Scientist: The target is a PilZ domain-containing protein from Gammaproteobacteria, or possibly one domain of it: MDNQRQYPRTPLKCRIRISHPLFGELMAQTRDLSDTGVYVKHPDLTQLPTGSVVTGQVQDLPIDAPILQMEVVRVDAEGVGLRFLSEA

The starting binder is this nanobody: QVQLQESGGGLVQAGGSLRLSCAASGSISGIIAYGWYRQAPGKEREFVAAILLGVGKKYRDSVKGRFTISRDNAKNTVYLQMNSLKPEDTAVYYCAAWKYEGERWVEYWGQGTQVTVSS

Predicted complex (target, then binder):
Amino acid sequence: MDNQRQYPRTPLKCRIRISHPLFGELMAQTRDLSDTGVYVKHPDLTQLPTGSVVTGQVQDLPIDAPILQMEVVRVDAEGVGLRFLSEA
Amino acid sequence: QVQLQESGGGLVQAGGSLRLSCAASGSISGIIAYGWYRQAPGKEREFVAAILLGVGKKYRDSVKGRFTISRDNAKNTVYLQMNSLKPEDTAVYYCAAWKYEGERWVEYWGQGTQVTVSS
């Protein structure tokens, strides 16, 4: 039985530029991602409450990366889980 | 070990529409991004559109509003819907994919599909 009702996570170790009015811009690191979201590590991201909207741009891609709109859905000690807002 | 197969090219009059498909097969787990590029005779290959994880989209300025990239995860297929085609869109269109594996990027390309827009 496959319990992959959510898309599988892919390890991804890339820098990601995150923007939010609280801190302007910061450079964080991705841990993993799926078709629906990404987990990003940075100590200053943990101050964001769930529901916060950020924009992000993955660095270290071999292509010119698009700008992503994302919502904080989980906060833990190392960083945040972000859900992609694909319908804007 | 990823194979990309484009389809949907052809001959179309200016103002018309075509939908290109890029079917991915093989060891496709870990593909992070897909893109469409094009190359007209005597010109360099140029970026057309990219999709990151089915959500982040980027377009060449000259195709914004006319072309739409999308992804069907169930079919492992990426599409390029091309509307309001112009003779300047005439080119071979290539699908590309980027897989993240072992902390490295691996790049794959299809063989291309010809799009010809007549005036």

Where do they meet?

Colleague: Mostly on target loops. Numbering runs sequentially along each chain, without an antibody scheme. The binder's CDR3 lies against target P11 to K13 and D60 to I63. CDR2 covers the hydrophobic target residues L33, L61, P66, L68 and F84, and CDR1 also reaches L33. Binder K58 and R71 form salt bridges with target D64 and D35, respectively. All structures and outcomes here are computational predictions, not measurements.

Scientist: With that design as the template, what does G30->S + Y100->I + W105->F do?

Colleague: The candidate is a poorer predicted binder. In CDR3, isoleucine at 100 keeps target L12 but loses P11 and the hydrogen bond to the K13 backbone. Phenylalanine at 105 lies against target D60, L61 and P62, giving up L12 and the hydrogen bond to the D60 backbone. Position 30 in CDR1 only grazes target T10 either way. The lost bonds may matter, but no single change can be blamed.

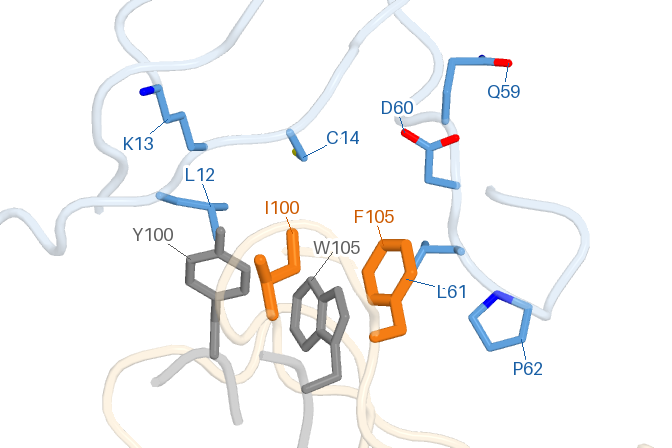
W105->F and Y100->I near target L12, K13 and D60 to P62, with old side chains gray, new ones orange and target residues blue. These views use one predicted model apiece and draw its polar contacts as dashes; the text counts only contacts that most of the models share.

Scientist: What about K57->R in CDR2?

Colleague: It is predicted to be harmless, without a gain, so the template stays. Lysine skims target P66, and arginine adds only a faint touch on E87. Both offer a positive charge at the margin of the site.

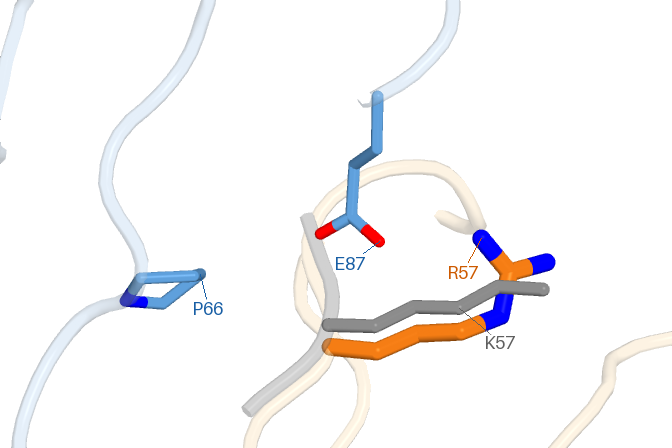
K57->R beside target P66 and E87.

Scientist: And W98->F in CDR3?

Colleague: The predicted effect is neutral, and the change is dropped. Either aromatic side chain rests on target P62 and I63, suggesting that the smaller ring covers this patch adequately.

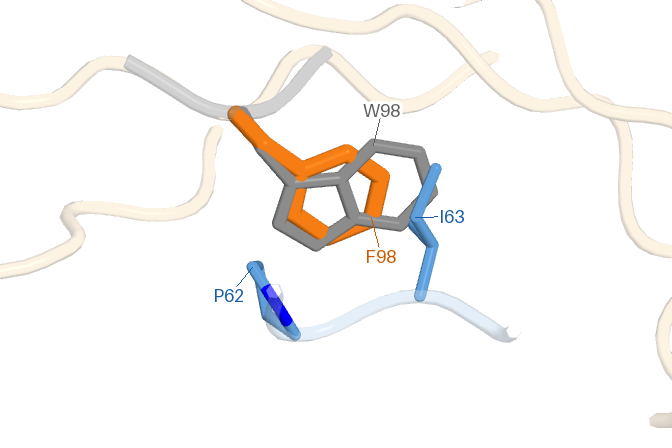
W98->F with target P62 and I63.

Scientist: How does A33->V in CDR1 fare?

Colleague: The modelled interaction stays about the same. Alanine hardly reaches target I63, while valine's extra methyl groups settle against it. That closer contact brings no evident benefit, so alanine remains.

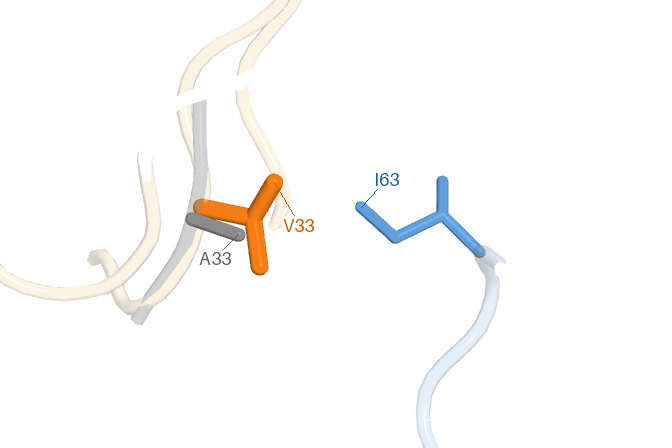
A33->V next to target I63.

Scientist: What happens with G30->L + G56->A + W98->Y?

Colleague: The modelled interaction gets stronger, and this candidate becomes the template. Where the glycines made only glancing contact, L30 now sits against target T10, and A56 in CDR2 against target P66 and L68. Y98 keeps tryptophan's partners, target P62 and I63.

Elsewhere, binder I32, L53 and W105 pick up target L12, L68 and D60, respectively. Binder L52 leaves target L61, binder V55 leaves target F84, and the salt bridge to target D35 disappears. Filling space beside the glycines plausibly helps, though this candidate cannot separate the contributions.

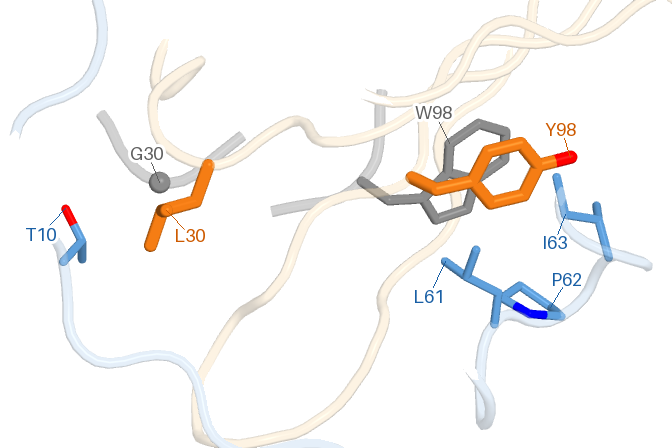
W98->Y and G30->L with target T10, L61, P62 and I63.

Scientist: What does K57->R do on this template?

Colleague: Its predicted effect is neutral again. Lysine only brushes target P66 and E87, whereas arginine lies against E87 with a backbone hydrogen bond. The added contacts don't explain the flat result, and lysine stays.

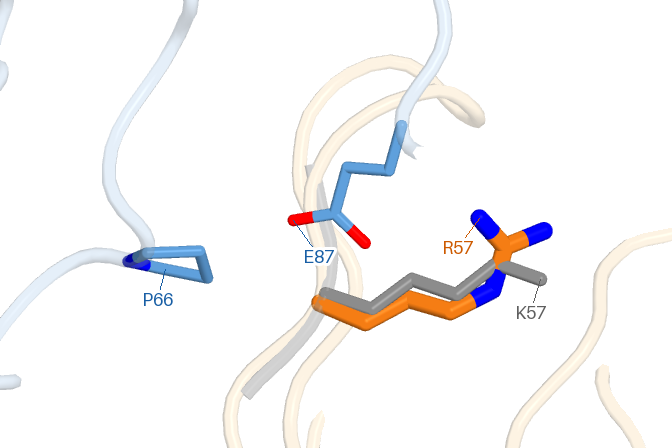
K57->R near target P66 and E87.

Scientist: And G54->N in CDR2?

Colleague: It is expected neither to help nor to hurt, and is left out. Neither residue has a lasting contact with the target. Binder V55 regains target F84 and binder Y98 reaches target L61, while binder L53 and W105 lose target L68 and P62, respectively. These rearrangements may cancel.

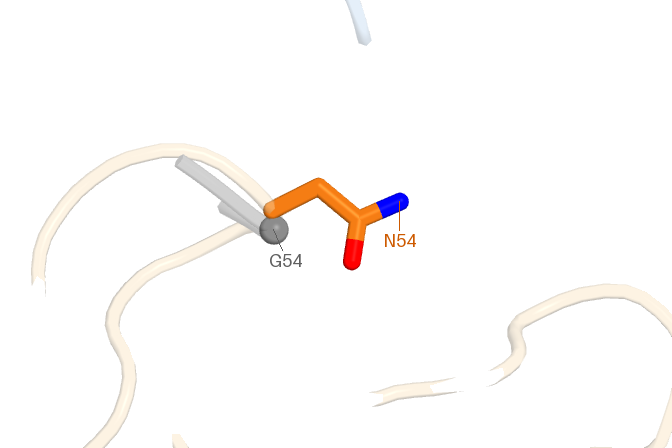
G54->N, with no target residue close enough to be drawn.

Scientist: What comes of the reversal A56->G?

Colleague: The predicted effect is negative, so alanine stays. Its methyl group fits against target P66 and L68, whereas glycine merely skims P66, I67 and L68. Binder V55 recovers target F84, but that does not compensate. This isolates a contribution from A56, probably through filling a small hydrophobic gap or making the loop less flexible.

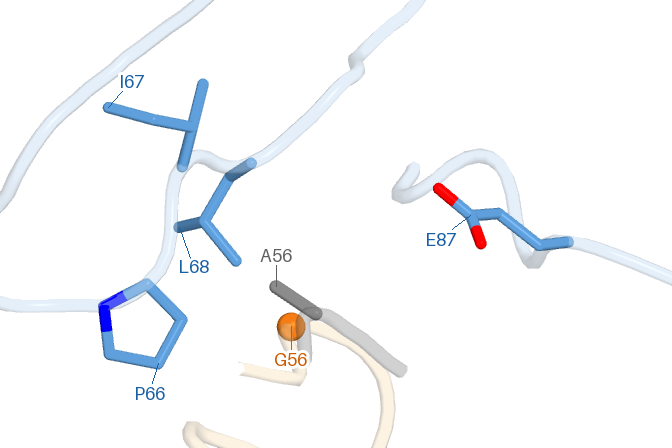
A56->G beside target P66, I67, L68 and E87.

Scientist: How about Y98->R?

Colleague: The candidate is about as good a predicted binder as the template, which is retained. Tyrosine contacts target P62 and I63; arginine loses I63 but keeps P62 and hydrogen-bonds to its backbone. The nanobody also shifts. Its L30 gains target L33 and S34, its I32 trades target L12 for P62, and its L52 and L53 lose target L68 and L33, respectively. Position 98 seems tolerant, though here the whole interface adjusts.

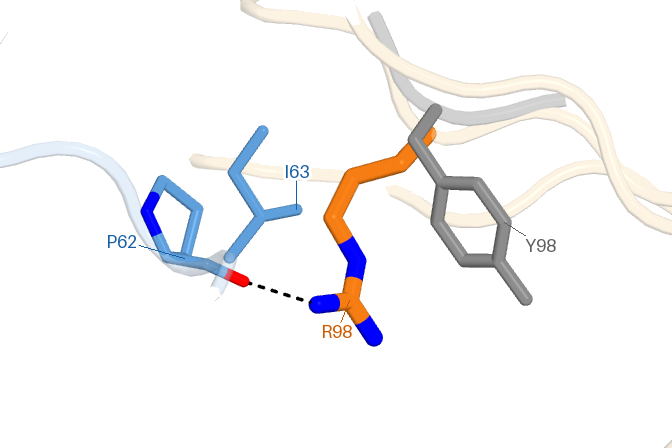
Y98->R near target P62 and I63, with the old binder laid onto the new pose.

Scientist: What does S29->F in CDR1 do?

Colleague: It is predicted to be helpful and joins the template. Serine has no consistent partner, while phenylalanine lies against target Y7, P8 and T10. Tyrosine and proline rings are good surfaces for an aromatic side chain, so the gain likely comes from extending the interface, even though binder W105 loses target P62.

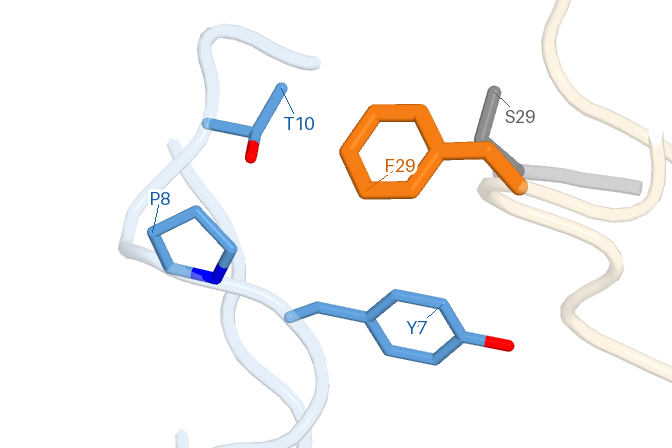
S29->F with target Y7, P8 and T10.

Scientist: And W105->F by itself?

Colleague: This candidate is a better predicted binder and becomes the template. Tryptophan contacts target L12, D60 and L61; phenylalanine exchanges L12 for C14, and binder Y98 gains target L61. The smaller ring may sit more comfortably between these target loops. The earlier setback involving this change may therefore reflect its companions at 30 and 100, or the different template.

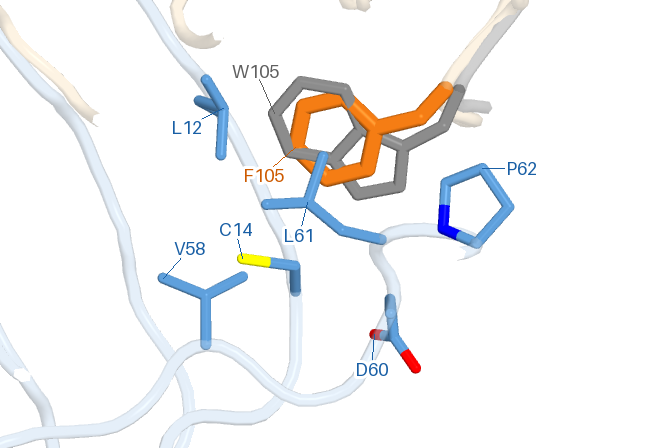
W105->F among target L12, C14, V58, D60, L61 and P62.

Scientist: What is the effect of A33->W?

Colleague: The modelled interaction gets much weaker, and the change is rejected. Alanine just grazes target L61, while tryptophan presses against L61 and I63, so the contacts alone don't explain the loss. Since valine was tolerated earlier, a reasonable inference is that the space cannot comfortably hold something as bulky as tryptophan.

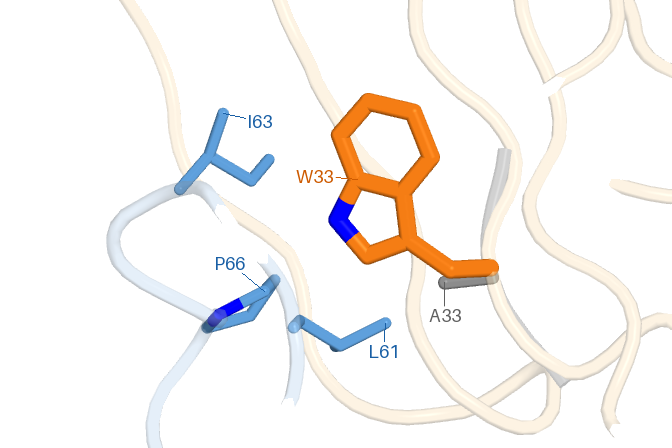
A33->W near target L61, I63 and P66.

Scientist: How does K58->F in CDR2 turn out?

Colleague: It is expected to hurt badly, so lysine is kept. Lysine lies along target D64 and P66 and pairs its positive charge with D64. With phenylalanine, the nanobody cannot be placed reliably on the target. Replacing a salt bridge with a bulky, uncharged ring beside an acidic residue is the likely cause.

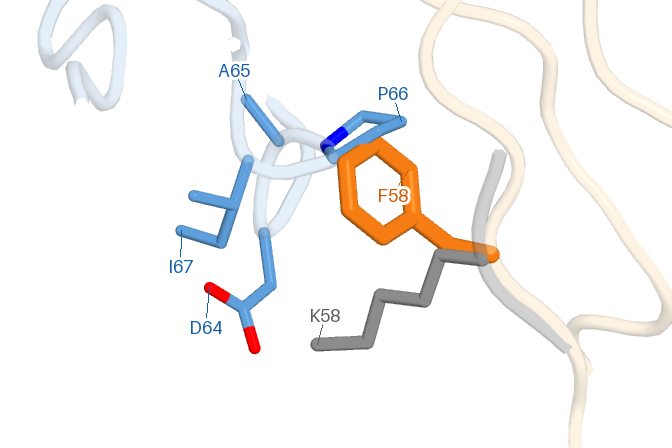
K58->F laid onto the earlier design's pose, near target D64, A65, P66 and I67.

Scientist: What about E107->A in CDR3?

Colleague: It is predicted to be harmless but no improvement, and the template stands. Glutamate only brushes target P62, and alanine has no regular contact, although binder framework residue N73 gains target Q6. The glutamate appears to contribute little.

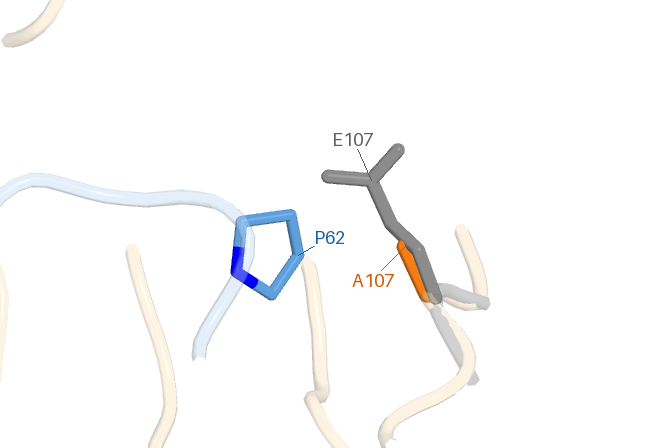
E107->A near target P62.

Scientist: And A33->V + Y98->M + F105->K?

Colleague: The predicted effect is strongly negative, and none is adopted. In the template, A33 skims target L61, Y98 covers target L61 to I63, and F105 meets target C14, D60 and L61. The candidate has no trustworthy bound arrangement, so its contacts are unknown. Removing both rings and putting a charge on a largely nonpolar patch may be responsible, but the changes are not separated.

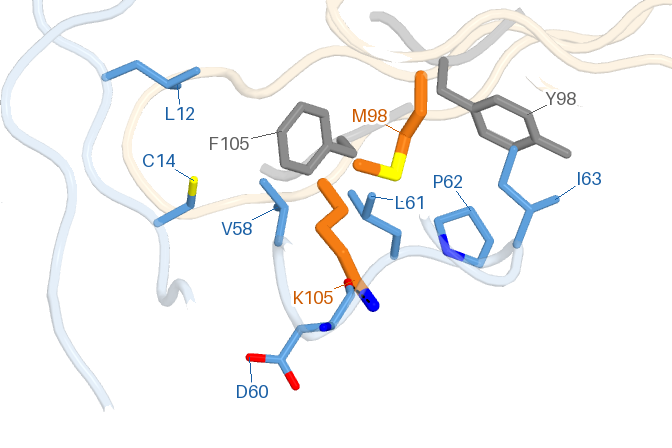
F105->K and Y98->M with target L12, C14, V58 and D60 to I63.

Scientist: What does L53->N + F105->Y + E107->L give?

Colleague: A far poorer predicted binder, so the template is unchanged. Its L53 in CDR2 nestles among target L33, L68 and F84, its F105 meets target C14, D60 and L61, and its E107 hardly reaches target P62. The candidate's placement is too uncertain to assign contacts. Polar asparagine may suit the hydrophobic cluster poorly, and tyrosine's hydroxyl may lack room, but neither idea is isolated here.

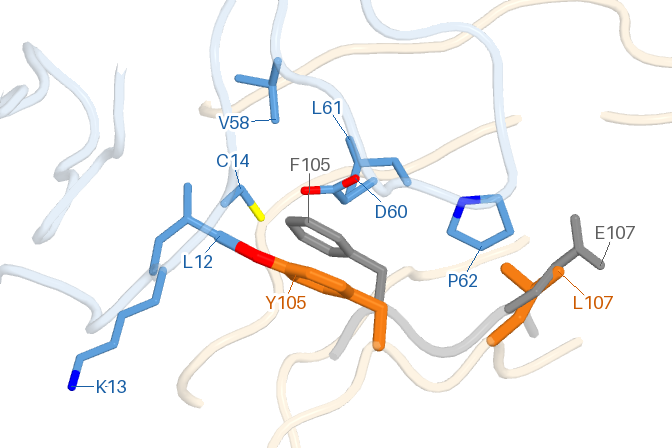
F105->Y and E107->L with target L12 to C14, V58 and D60 to P62.

Scientist: Which design is best overall?

Colleague: The one carrying S29->F + G30->L + G56->A + W98->Y + W105->F. It is a far better predicted binder than the start, with a confidently modelled interface.

Its sequence is: QVQLQESGGGLVQAGGSLRLSCAASGSIFLIIAYGWYRQAPGKEREFVAAILLGVAKKYRDSVKGRFTISRDNAKNTVYLQMNSLKPEDTAVYYCAAYKYEGERFVEYWGQGTQVTVSS

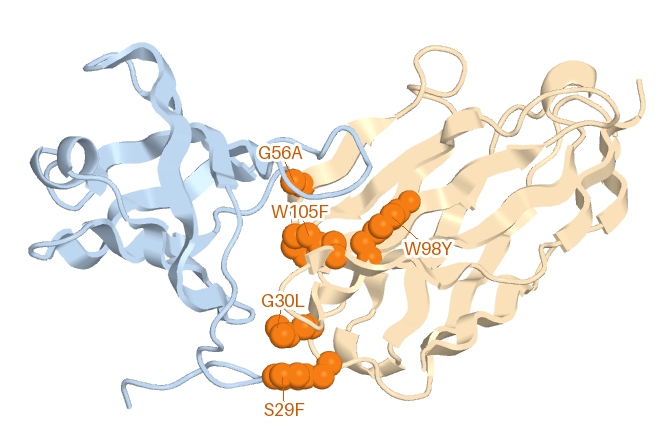
The whole final complex, with the target pale blue, the binder pale orange and side chains that differ from the start as orange spheres.

Scientist: So what does this target want from a binder?

Colleague: The predictions favor well-fitted hydrophobic contacts from all three CDRs, plus a salt bridge from binder K58 to target D64. In CDR1, an aromatic ring at 29 covers target Y7 and T10 alongside binder L30, whose own contribution is not isolated. In CDR2, small A50 and A56 join L52 on target P66, with the methyl group at 56 preferred over glycine, while binder L53 meets target L33, L68 and F84.

In CDR3, they favor phenylalanine over tryptophan at 105, against target C14, D60 and L61. Position 98, over target P62, accepts several aromatic residues and even arginine. Binder Y100 retains target L12 and a hydrogen bond to the K13 backbone.

They argue against great bulk at 33 and against replacing the charge at 58 with a ring. Less certainly, because the changes came in groups, they discourage more polar residues at 53 or 105 and the loss of Y100. The changes tried singly at 54, 57 and 107 offer no predicted gain.